# A helical minibinder on an acyltransferase catalytic domain

The surface covered by this binder had a methionine-rich hydrophobic patch, bordered by exposed backbone groups. It also took in an acidic loop beside aromatic side chains, and a helix carrying both hydrophobic and basic residues. This surface belonged to a 2-oxoacid dehydrogenase acyltransferase catalytic domain-containing protein from Bacillota, and the sequence used may represent one domain of it.

Target sequence: MTDSKRVKESYKISGTRKFIGKKMTESLRDYPQGSGSIYFPVDAVLDLKDELKAQNPKVSVTSIFVKLAAEALKEHPLINSALIGDEFFIYDSINIAVGIGLPDGIMMVVVKEAQDKDIFQISDELQDMIAKLKTKKLGMEDMMGSTYTISNMGMLEIDQVTPFLNPPETGIMAIGTTKKQLVVNDDDTTSIKRMACFSVTINHAAIDGFHSGLYLKTFKKHLLDPKSFMGLK

Starting binder, 75 residues: GLNREEEIRSKQYYVNLQQASRNYKVYAKYLGDEESLNKLEQLLSIFAQHEVLFKEGKDFAEQERLFNQAEELIS

Here is the predicted structure of the unmutated complex.
């Protein structure tokens, strides 16, 4: 008997893992997800990061993205929401979950009330939670209550990620790696810009897919003038 | 009214607990914390049972029992 594929290992998935896998598959079927992406310059954000780091070394590109996303969510309250059963909740709080990569997956730490915090407060909180993670002091309360999620995948050198929602949230943004690219300007000249891909996934059962594009359009304005949209100056 | 406000609070708390438990499982694996992983496996089982009833809008008494059971595991 000829076998074109030799099996190395086989096992049956355990009860809990089998059930989790089934529920994740059902979630994808029950919540149609729509995604949109932009490739966009981040030079203004990177320059602002260098400027702000001189004042507070805890400032990071991720903390700037958190603040800019929170400001954009003020204009798009439908995305700052949750679908729980058949009920849709729009929140006043803008609590941003930030994805942190670990060997076995991505965990989230939550920056609460980001709409009410300046960039230095956000930077301090995010770095404090990362320090707690490393020293085994991170608590469950640091992982609760998010209304929207940001996952910066730039350290993996991935250009684009289409993210899956962090239930029960209705929106998530993934950020790809920053790369220098030659871009063609509106006047057909060329420039070298540091570009990243921003991908937003929304829950189509709750939100029209057009809204991911409107959110990204707002977010592009923030990327071009981050200082103003963070309330600096 | 009162029942509506309590219903909203319960939905939010349960969902926050479920979300946090998923996050903490990744962290507990990173730490090698077998006791927390065991509790989280029990919580995931409770959440799975509750989710079926919740999505169907059925058996609110059993939903409340499962919620209280999850609370006991966390406390």
């Amino acid at each position: 008997m000829t076998d074109s594929k030799r099996v190395k290992e086989s096992y049956k998935i355990s009860g809990t893992r089998k059930f989790i896998g089934k529920k994740m598959t059902e979630s994808l079927r029950d919540y149609p997800q729509g995604s949109g992406s932009i490739y966009f310059p981040v030079d203004a954000v990177l320059d602002l990061k260098d400027e702000l780091k001189a004042q507070n070394p805890k400032v990071s590109v991720t903390s700037i993205f958190v603040k800019l996303a929170a400001e954009a969510l003020k204009e798009h309250p439908l995305i700052n929401s949750a679908l729980i059963g058949d009920e849709f909740f729009i929140y006043d709080s803008i609590n941003i979950a930030v994805g942190i990569g670990l060997p076995d997956g991505i965990m989230m730490v939550v920056v609460k009330e980001a709409q009410d915090k300046d960039i230095f407060q956000i930077s301090d909180e995010l770095q404090d939670m990362i320090a707690k993670l490393k020293t085994k002091k991170l608590g469950m309360e640091d992982m609760m209550g998010s209304t929207y999620t940001i996952s910066n995948m730039g350290m993996l050198e991935i250009d684009q990620v289409t993210p899956f929602l962090n239930p029960p949230e209705t929106g998530i943004m993934a950020i790809g790696t920053t790369k220098k690219q030659l871009v063609v300007n509106d006047d057909d000249t060329t420039s070298i810009k540091r570009m990243a891909c921003f991908s937003v996934t929304i829950n189509h059962a709750a939100i029209d897919g057009f809204h991911s594009g409107l959110y990204l359009k707002t977010f592009k304005k923030h990327l071009l003038d981050p200082k103003s949209f963070m309330g600096l100056k | 009214g009162l029942n509506r406000e309590e219903e909203i609070r319960s939905k939010q708390y349960y969902v926050n607990l479920q979300q946090a438990s998923r996050n903490y499982k990744v962290y507990a694996k990173y730490l090698g914390d077998e006791e927390s992983l065991n509790k989280l496996e029990q919580l995931l089982s409770i959440f799975a049972q509750h989710e079926v009833l919740f999505k169907e809008g059925k058996d609110f008494a059993e939903q409340e029992r499962l919620f209280n059971q999850a609370e006991e595991l966390i406390s």

All structures and binding effects described here were computed, and none was measured.

The binder's first helix made most of the starting interface, running from target Glu87 and Phe89, past Pro167 and Pro168, to the patch around Met107 and Met143. Its second helix lay against target Phe19, Ile20 and Lys23. Each mutant was built from the current lead, meaning the best design so far, and compared with it. Mutations were carried forward only when a mutant became the current lead.

## The binding face of the first helix

V26I ranked about the same as the starting design. Binder Val26 rested against target Leu102, Gly105 and Met107, and isoleucine kept Gly105 and Met107 while losing Leu102. Both side chains are branched and hydrophobic, and the extra carbon apparently offered no advantage.

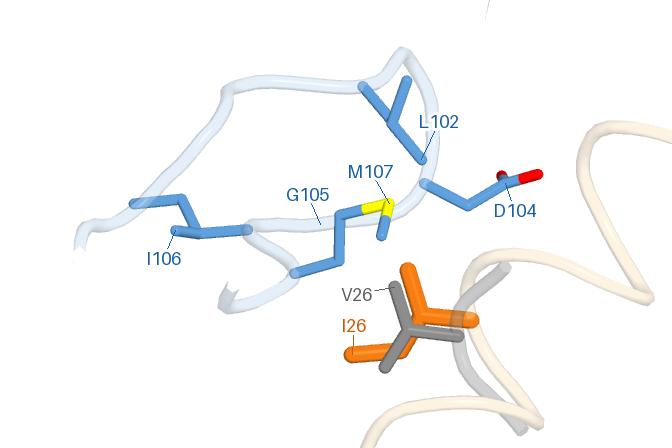
V26I is shown near target Leu102, Gly105 and Met107, with the old side chain gray, the new one orange and the target's residues blue. These views use one predicted model apiece and draw its polar contacts as dashes; the text follows the consensus of the predictions, so the two can differ.

V15L was predicted to weaken binding. Leucine met the same target residues as binder Val15, namely Ile84 and Pro168, so its partners alone did not explain the result. Nearby, binder Lys11 lost its salt bridge to target Glu87, suggesting that the longer side chain may have disturbed the seating of the helix.

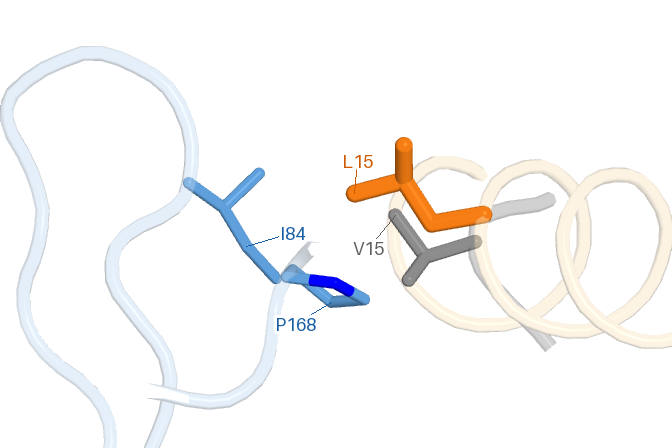
V15L is shown with target Ile84 and Pro168.

K25R left the ranking essentially unchanged. Arginine added a hydrogen bond and packing with target Thr16, but like the original lysine it held a positive charge close to target Arg17. The new contacts thus brought no evident net gain.

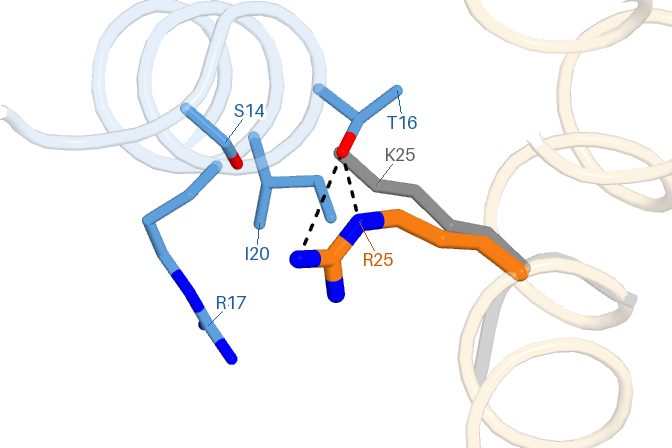
K25R is shown beside target Thr16, Arg17 and Ile20.

The combination of Q12H, V15G, K25R and S36A outperformed the starting design in silico and became the current lead. Binder His12 preserved the packing and hydrogen bond that glutamine had made with target Tyr91, and its ring also reached target Phe89. Binder Gly15 gave up most of valine's contact with target Ile84 and Pro168, while binder Lys11 gained a salt bridge to target Asp86. Binder Arg25 lay against target Thr16, Arg17 and Ile20, and position 36 had no lasting target contact as serine or alanine. The added aromatic packing was a plausible contributor, but no single mutation could be credited, and K25R alone had been neutral.

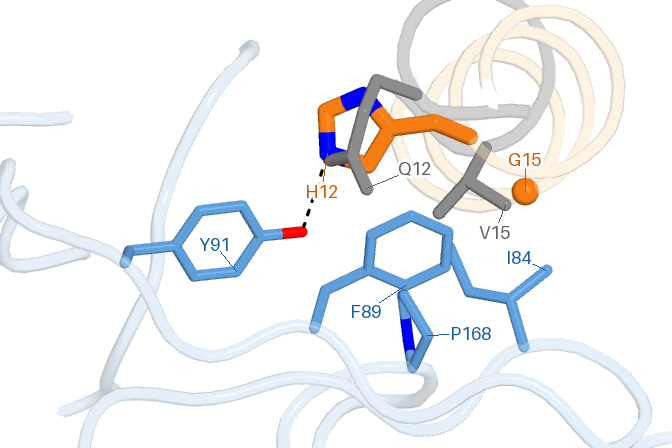
Q12H and V15G are shown with target Ile84, Phe89, Tyr91 and Pro168.

## The second helix and the ends of the first

L40F ranked better, and this mutant took over as the current lead. Binder Leu40 had only grazed target Thr16, whereas phenylalanine settled against target Ile20. The larger ring probably reached hydrophobic surface that leucine had missed. Elsewhere, binder Tyr14 gained a hydrogen bond to target Lys23, although binder His12 lost its hold on target Tyr91.

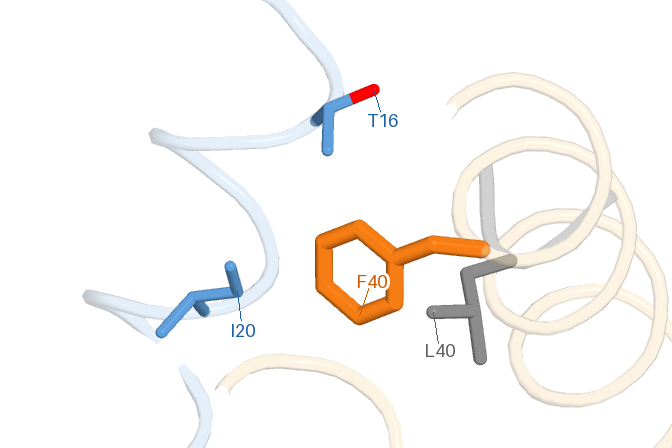
L40F is shown beside target Thr16 and Ile20.

Together, R4M, Y30F, L31P and F40V were predicted to weaken binding greatly. Binder Met4 could not replace arginine's salt bridge to target Glu87. Binder Phe30 lost tyrosine's packing on target Leu102 and Leu133, along with its hydrogen bond to the Leu133 backbone. Proline, which tends to disrupt helices, gave up the contact of binder Leu31 with target Lys136, and binder Val40 touched target Thr16 instead of Ile20. The whole binder also shifted on the target, and the cost could not be assigned to any one mutation.

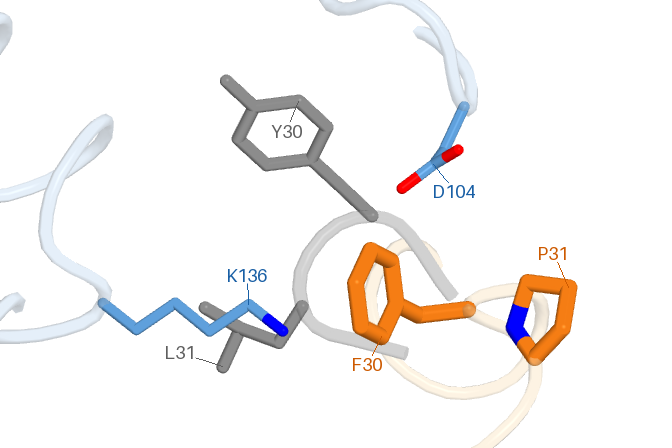
Y30F and L31P are shown near target Asp104 and Lys136, with the old binder superimposed on the new pose.

E41K made little difference to the ranking. Both glutamate and lysine only brushed target Thr16, which probably explained why reversing the charge was tolerated. The hydrogen bond from binder Tyr14 to target Lys23 disappeared without an evident penalty.

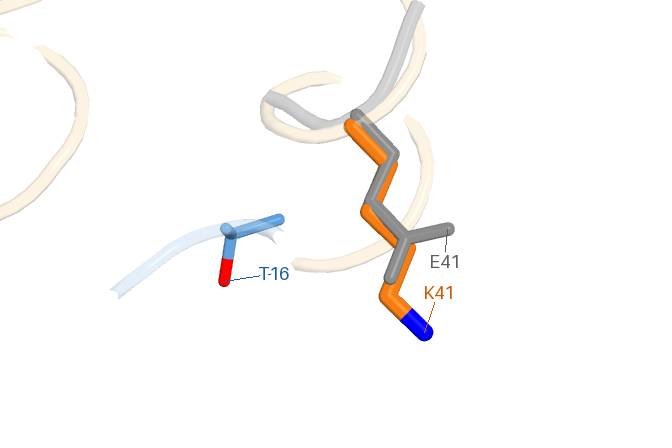
E41K is shown next to target Thr16.

## Charged edges and the middle of the interface

With K11E, the design ranked far worse. Binder Lys11 had lain along target Ile84, Glu87 and Phe89 and formed salt bridges with Asp86 and Glu87. Lysine suits such a site because it has a hydrocarbon stem and a positive tip. Glutamate retained only a faint contact with target Ile84, and its negative charge was probably repelled by the acidic residues.

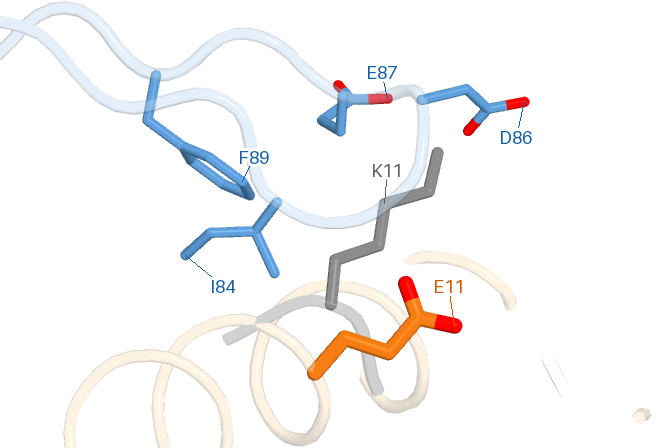
K11E is shown among target Ile84, Asp86, Glu87 and Phe89.

The mutant carrying Q19K, Y24L, R25Y and Y27I underperformed in silico by a wide margin. Binder Lys19 kept hydrogen bonding to target Ser146 and gained a salt bridge to Glu169, but lost glutamine's contacts with Met144 and the Gly145 backbone. Binder Leu24 no longer reached target Met140, and binder Ile27 kept target Met107 and Met143 but lost Leu138. Binder Tyr25 removed the like-charge pairing with target Arg17 and lay against that residue and Ile20. The losses around the hydrophobic patch may have outweighed the better charge matching, though the separate effects were unresolved.

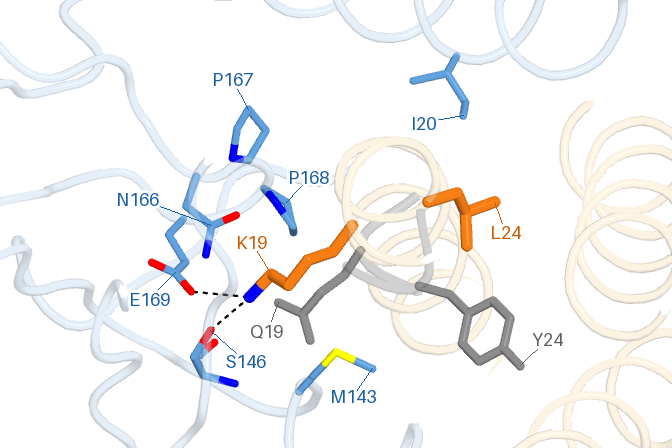
Q19K and Y24L are shown with target Met143, Ser146, Pro168 and Glu169.

E51Q was predicted to weaken binding sharply. Binder Glu51 had formed a salt bridge with target Lys23, despite lying near the similarly charged Glu26. Glutamine lost that bridge and made only marginal contact with target Glu26. Because the two side chains are nearly the same size, the result pointed to the negative charge as the useful feature.

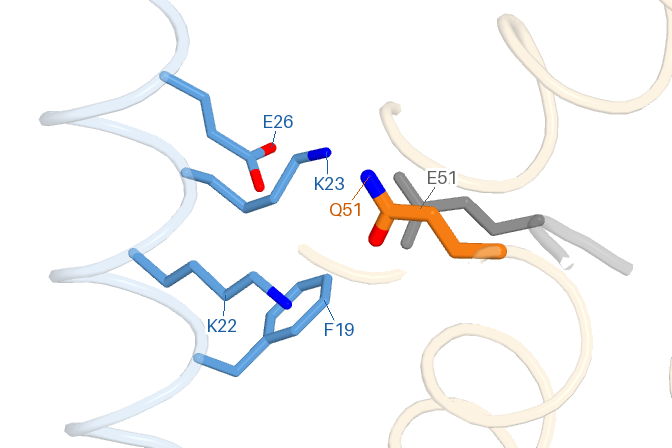
E51Q is shown near target Phe19, Lys22, Lys23 and Glu26.

## The methionine-rich patch and its rim

Y27G ranked far worse than the current lead. Binder Tyr27 had nestled among target Met107, Leu138 and Met143 and hydrogen-bonded to the Leu138 backbone. Glycine, with no side chain, kept almost none of this, and binder Tyr30 also lost contacts with target Leu133 and Lys136. The likely cost was uncovered hydrophobic surface, perhaps compounded by a more flexible helix.

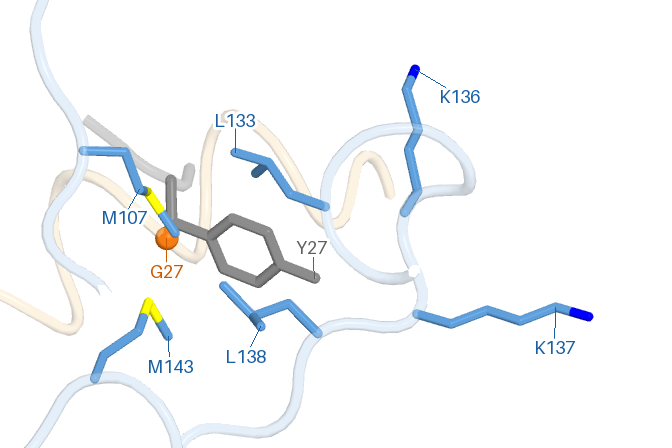
Y27G is shown with target Met107, Leu133, Leu138 and Met143.

E71R was predicted to strengthen binding greatly and was carried forward into the current lead. Binder Glu71, on the third helix, had no persistent partner on the target, whereas arginine formed a salt bridge with target Glu141. The long, positive side chain probably gave this helix an anchor at the rim of the patch. Contacts on the first helix changed too: binder His12 regained target Tyr91 and binder Asn16 bonded to the target Gly145 backbone, while binder Ala20 and Tyr24 lost some methionine packing.

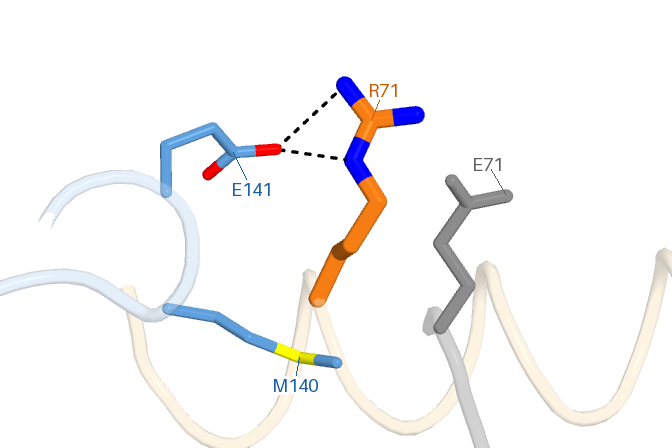
E71R is shown beside target Met140 and Glu141.

## Along the target's basic helix

F47W ranked level with the current lead. Binder Phe47 already touched target Phe19, and tryptophan kept this contact while extending to target Lys23. The extra ring surface seemed to add little.

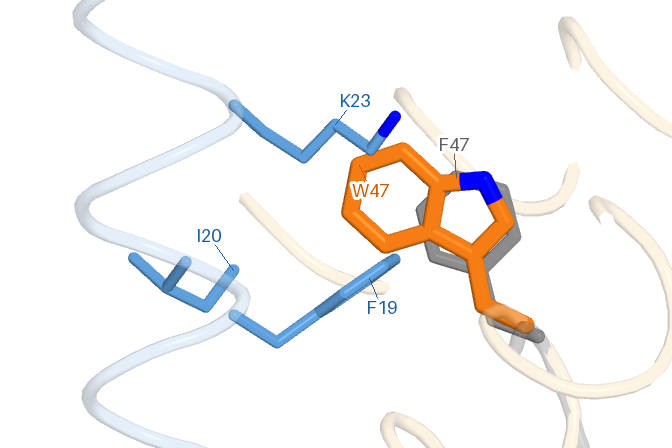
F47W is shown against target Phe19, Ile20 and Lys23.

L44Y had no clear effect on predicted binding. Binder Leu44 spanned target Thr16, Phe19 and Ile20, while tyrosine kept Thr16 and Phe19 but lost Ile20. The position appeared to accept an aromatic ring without profiting from it.

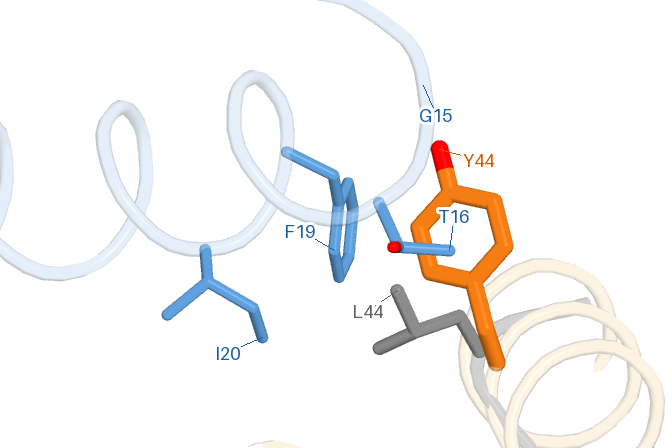
L44Y is shown with target Thr16, Phe19 and Ile20.

After K29Q, the ranking stayed about where it was. Binder Lys29 had leaned on target Asp104 while sitting near the positive Arg17, and glutamine scarcely engaged either. Removing the charge may have given up an attraction and a repulsion of similar size.

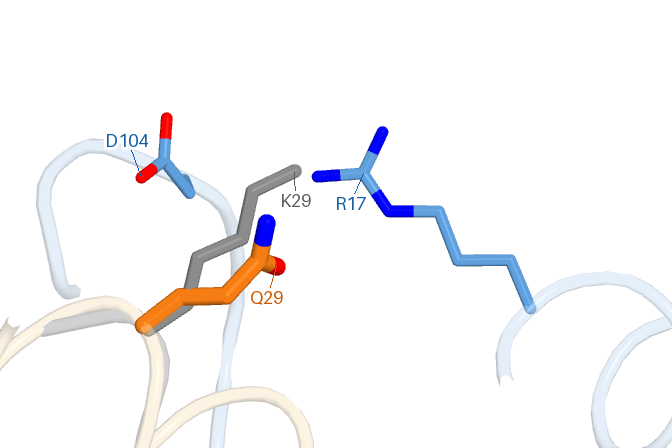
K29Q is shown near target Arg17 and Asp104.

The mutations L17E, E41H, F47V and F54Y together performed much like the current lead in silico. Binder Glu17 still contacted target Met140, and binder Val47 still met target Phe19. Binder His41 lost glutamate's hydrogen bond to target Thr16, while binder Tyr54, like phenylalanine before it, only skimmed target Ile84 and Gly85. These positions seemed tolerant, although opposing effects could have cancelled.

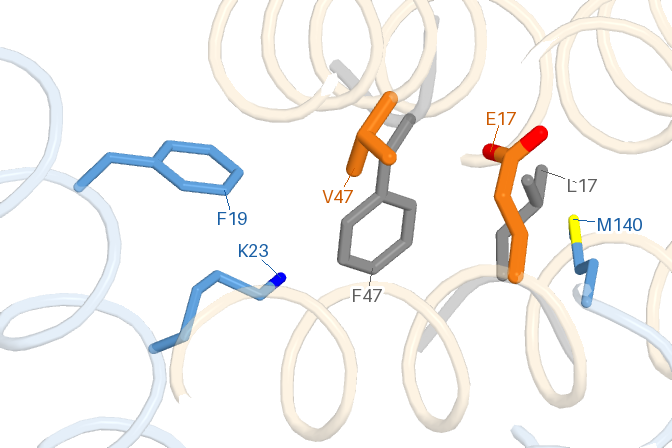
L17E and F47V are shown with target Phe19, Lys23 and Met140.

## Backbone groups beside the methionines

N23M underperformed severely in silico. Binder Asn23 had rested against target Met108 and Met143 and hydrogen-bonded to the backbone of each. Methionine kept only the packing with target Met108, and binder His12 and Asn16 also lost their hydrogen bonds to the target. Although the neighbouring side chains were hydrophobic, the backbone groups apparently called for a small amide that could pair with them.

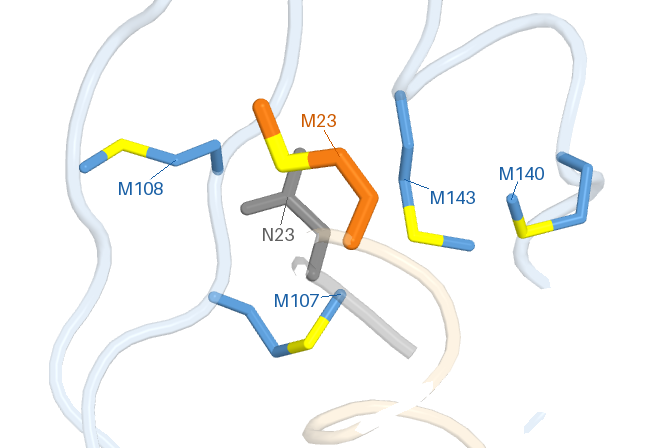
N23M is shown among target Met107, Met108, Met140 and Met143.

## The interface as a whole

The best design overall carried Q12H, V15G, K25R, S36A, L40F and E71R. It ranked far better than the starting binder, and its interface was predicted with confidence.

Final binder: GLNREEEIRSKHYYGNLQQASRNYRVYAKYLGDEEALNKFEQLLSIFAQHEVLFKEGKDFAEQERLFNQARELIS

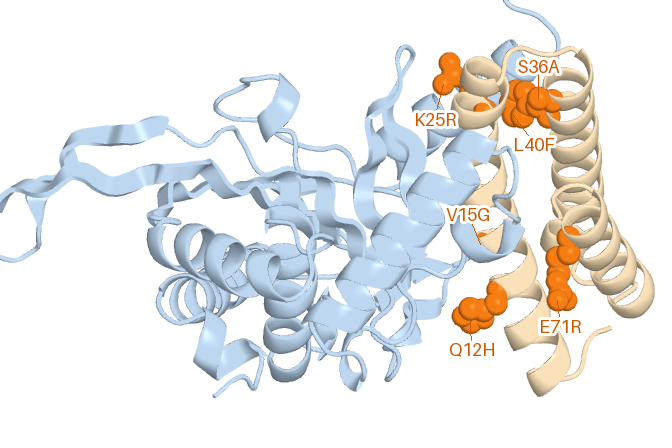
The final complex is shown with the target pale blue, the binder pale orange and the side chains that differ from the start as orange spheres.

The predictions favored a binder that matched the charges around the site: lysine at binder position 11 for target Asp86 and Glu87, glutamate at 51 for target Lys23, and arginine at 71 for target Glu141. At the methionine-rich patch, they favored side chains that combined packing with hydrogen bonds to the target backbone, namely the small amide of binder Asn23 and the large ring of binder Tyr27.

Phenylalanine was preferred to leucine at binder position 40, although its contact with target Ile20 did not persist in the final model. Binder His12, Gly15, Arg25 and Ala36 were supported only as a group. Extra bulk at binder positions 26, 44 and 47 brought no predicted gain, and neither did changes of charge at 29 and 41. The predictions argued against reversing the binder's charge at 11, neutralizing it at 51, enlarging position 15 to leucine, removing the ring at 27, or trading the amide at 23 for a hydrophobic side chain.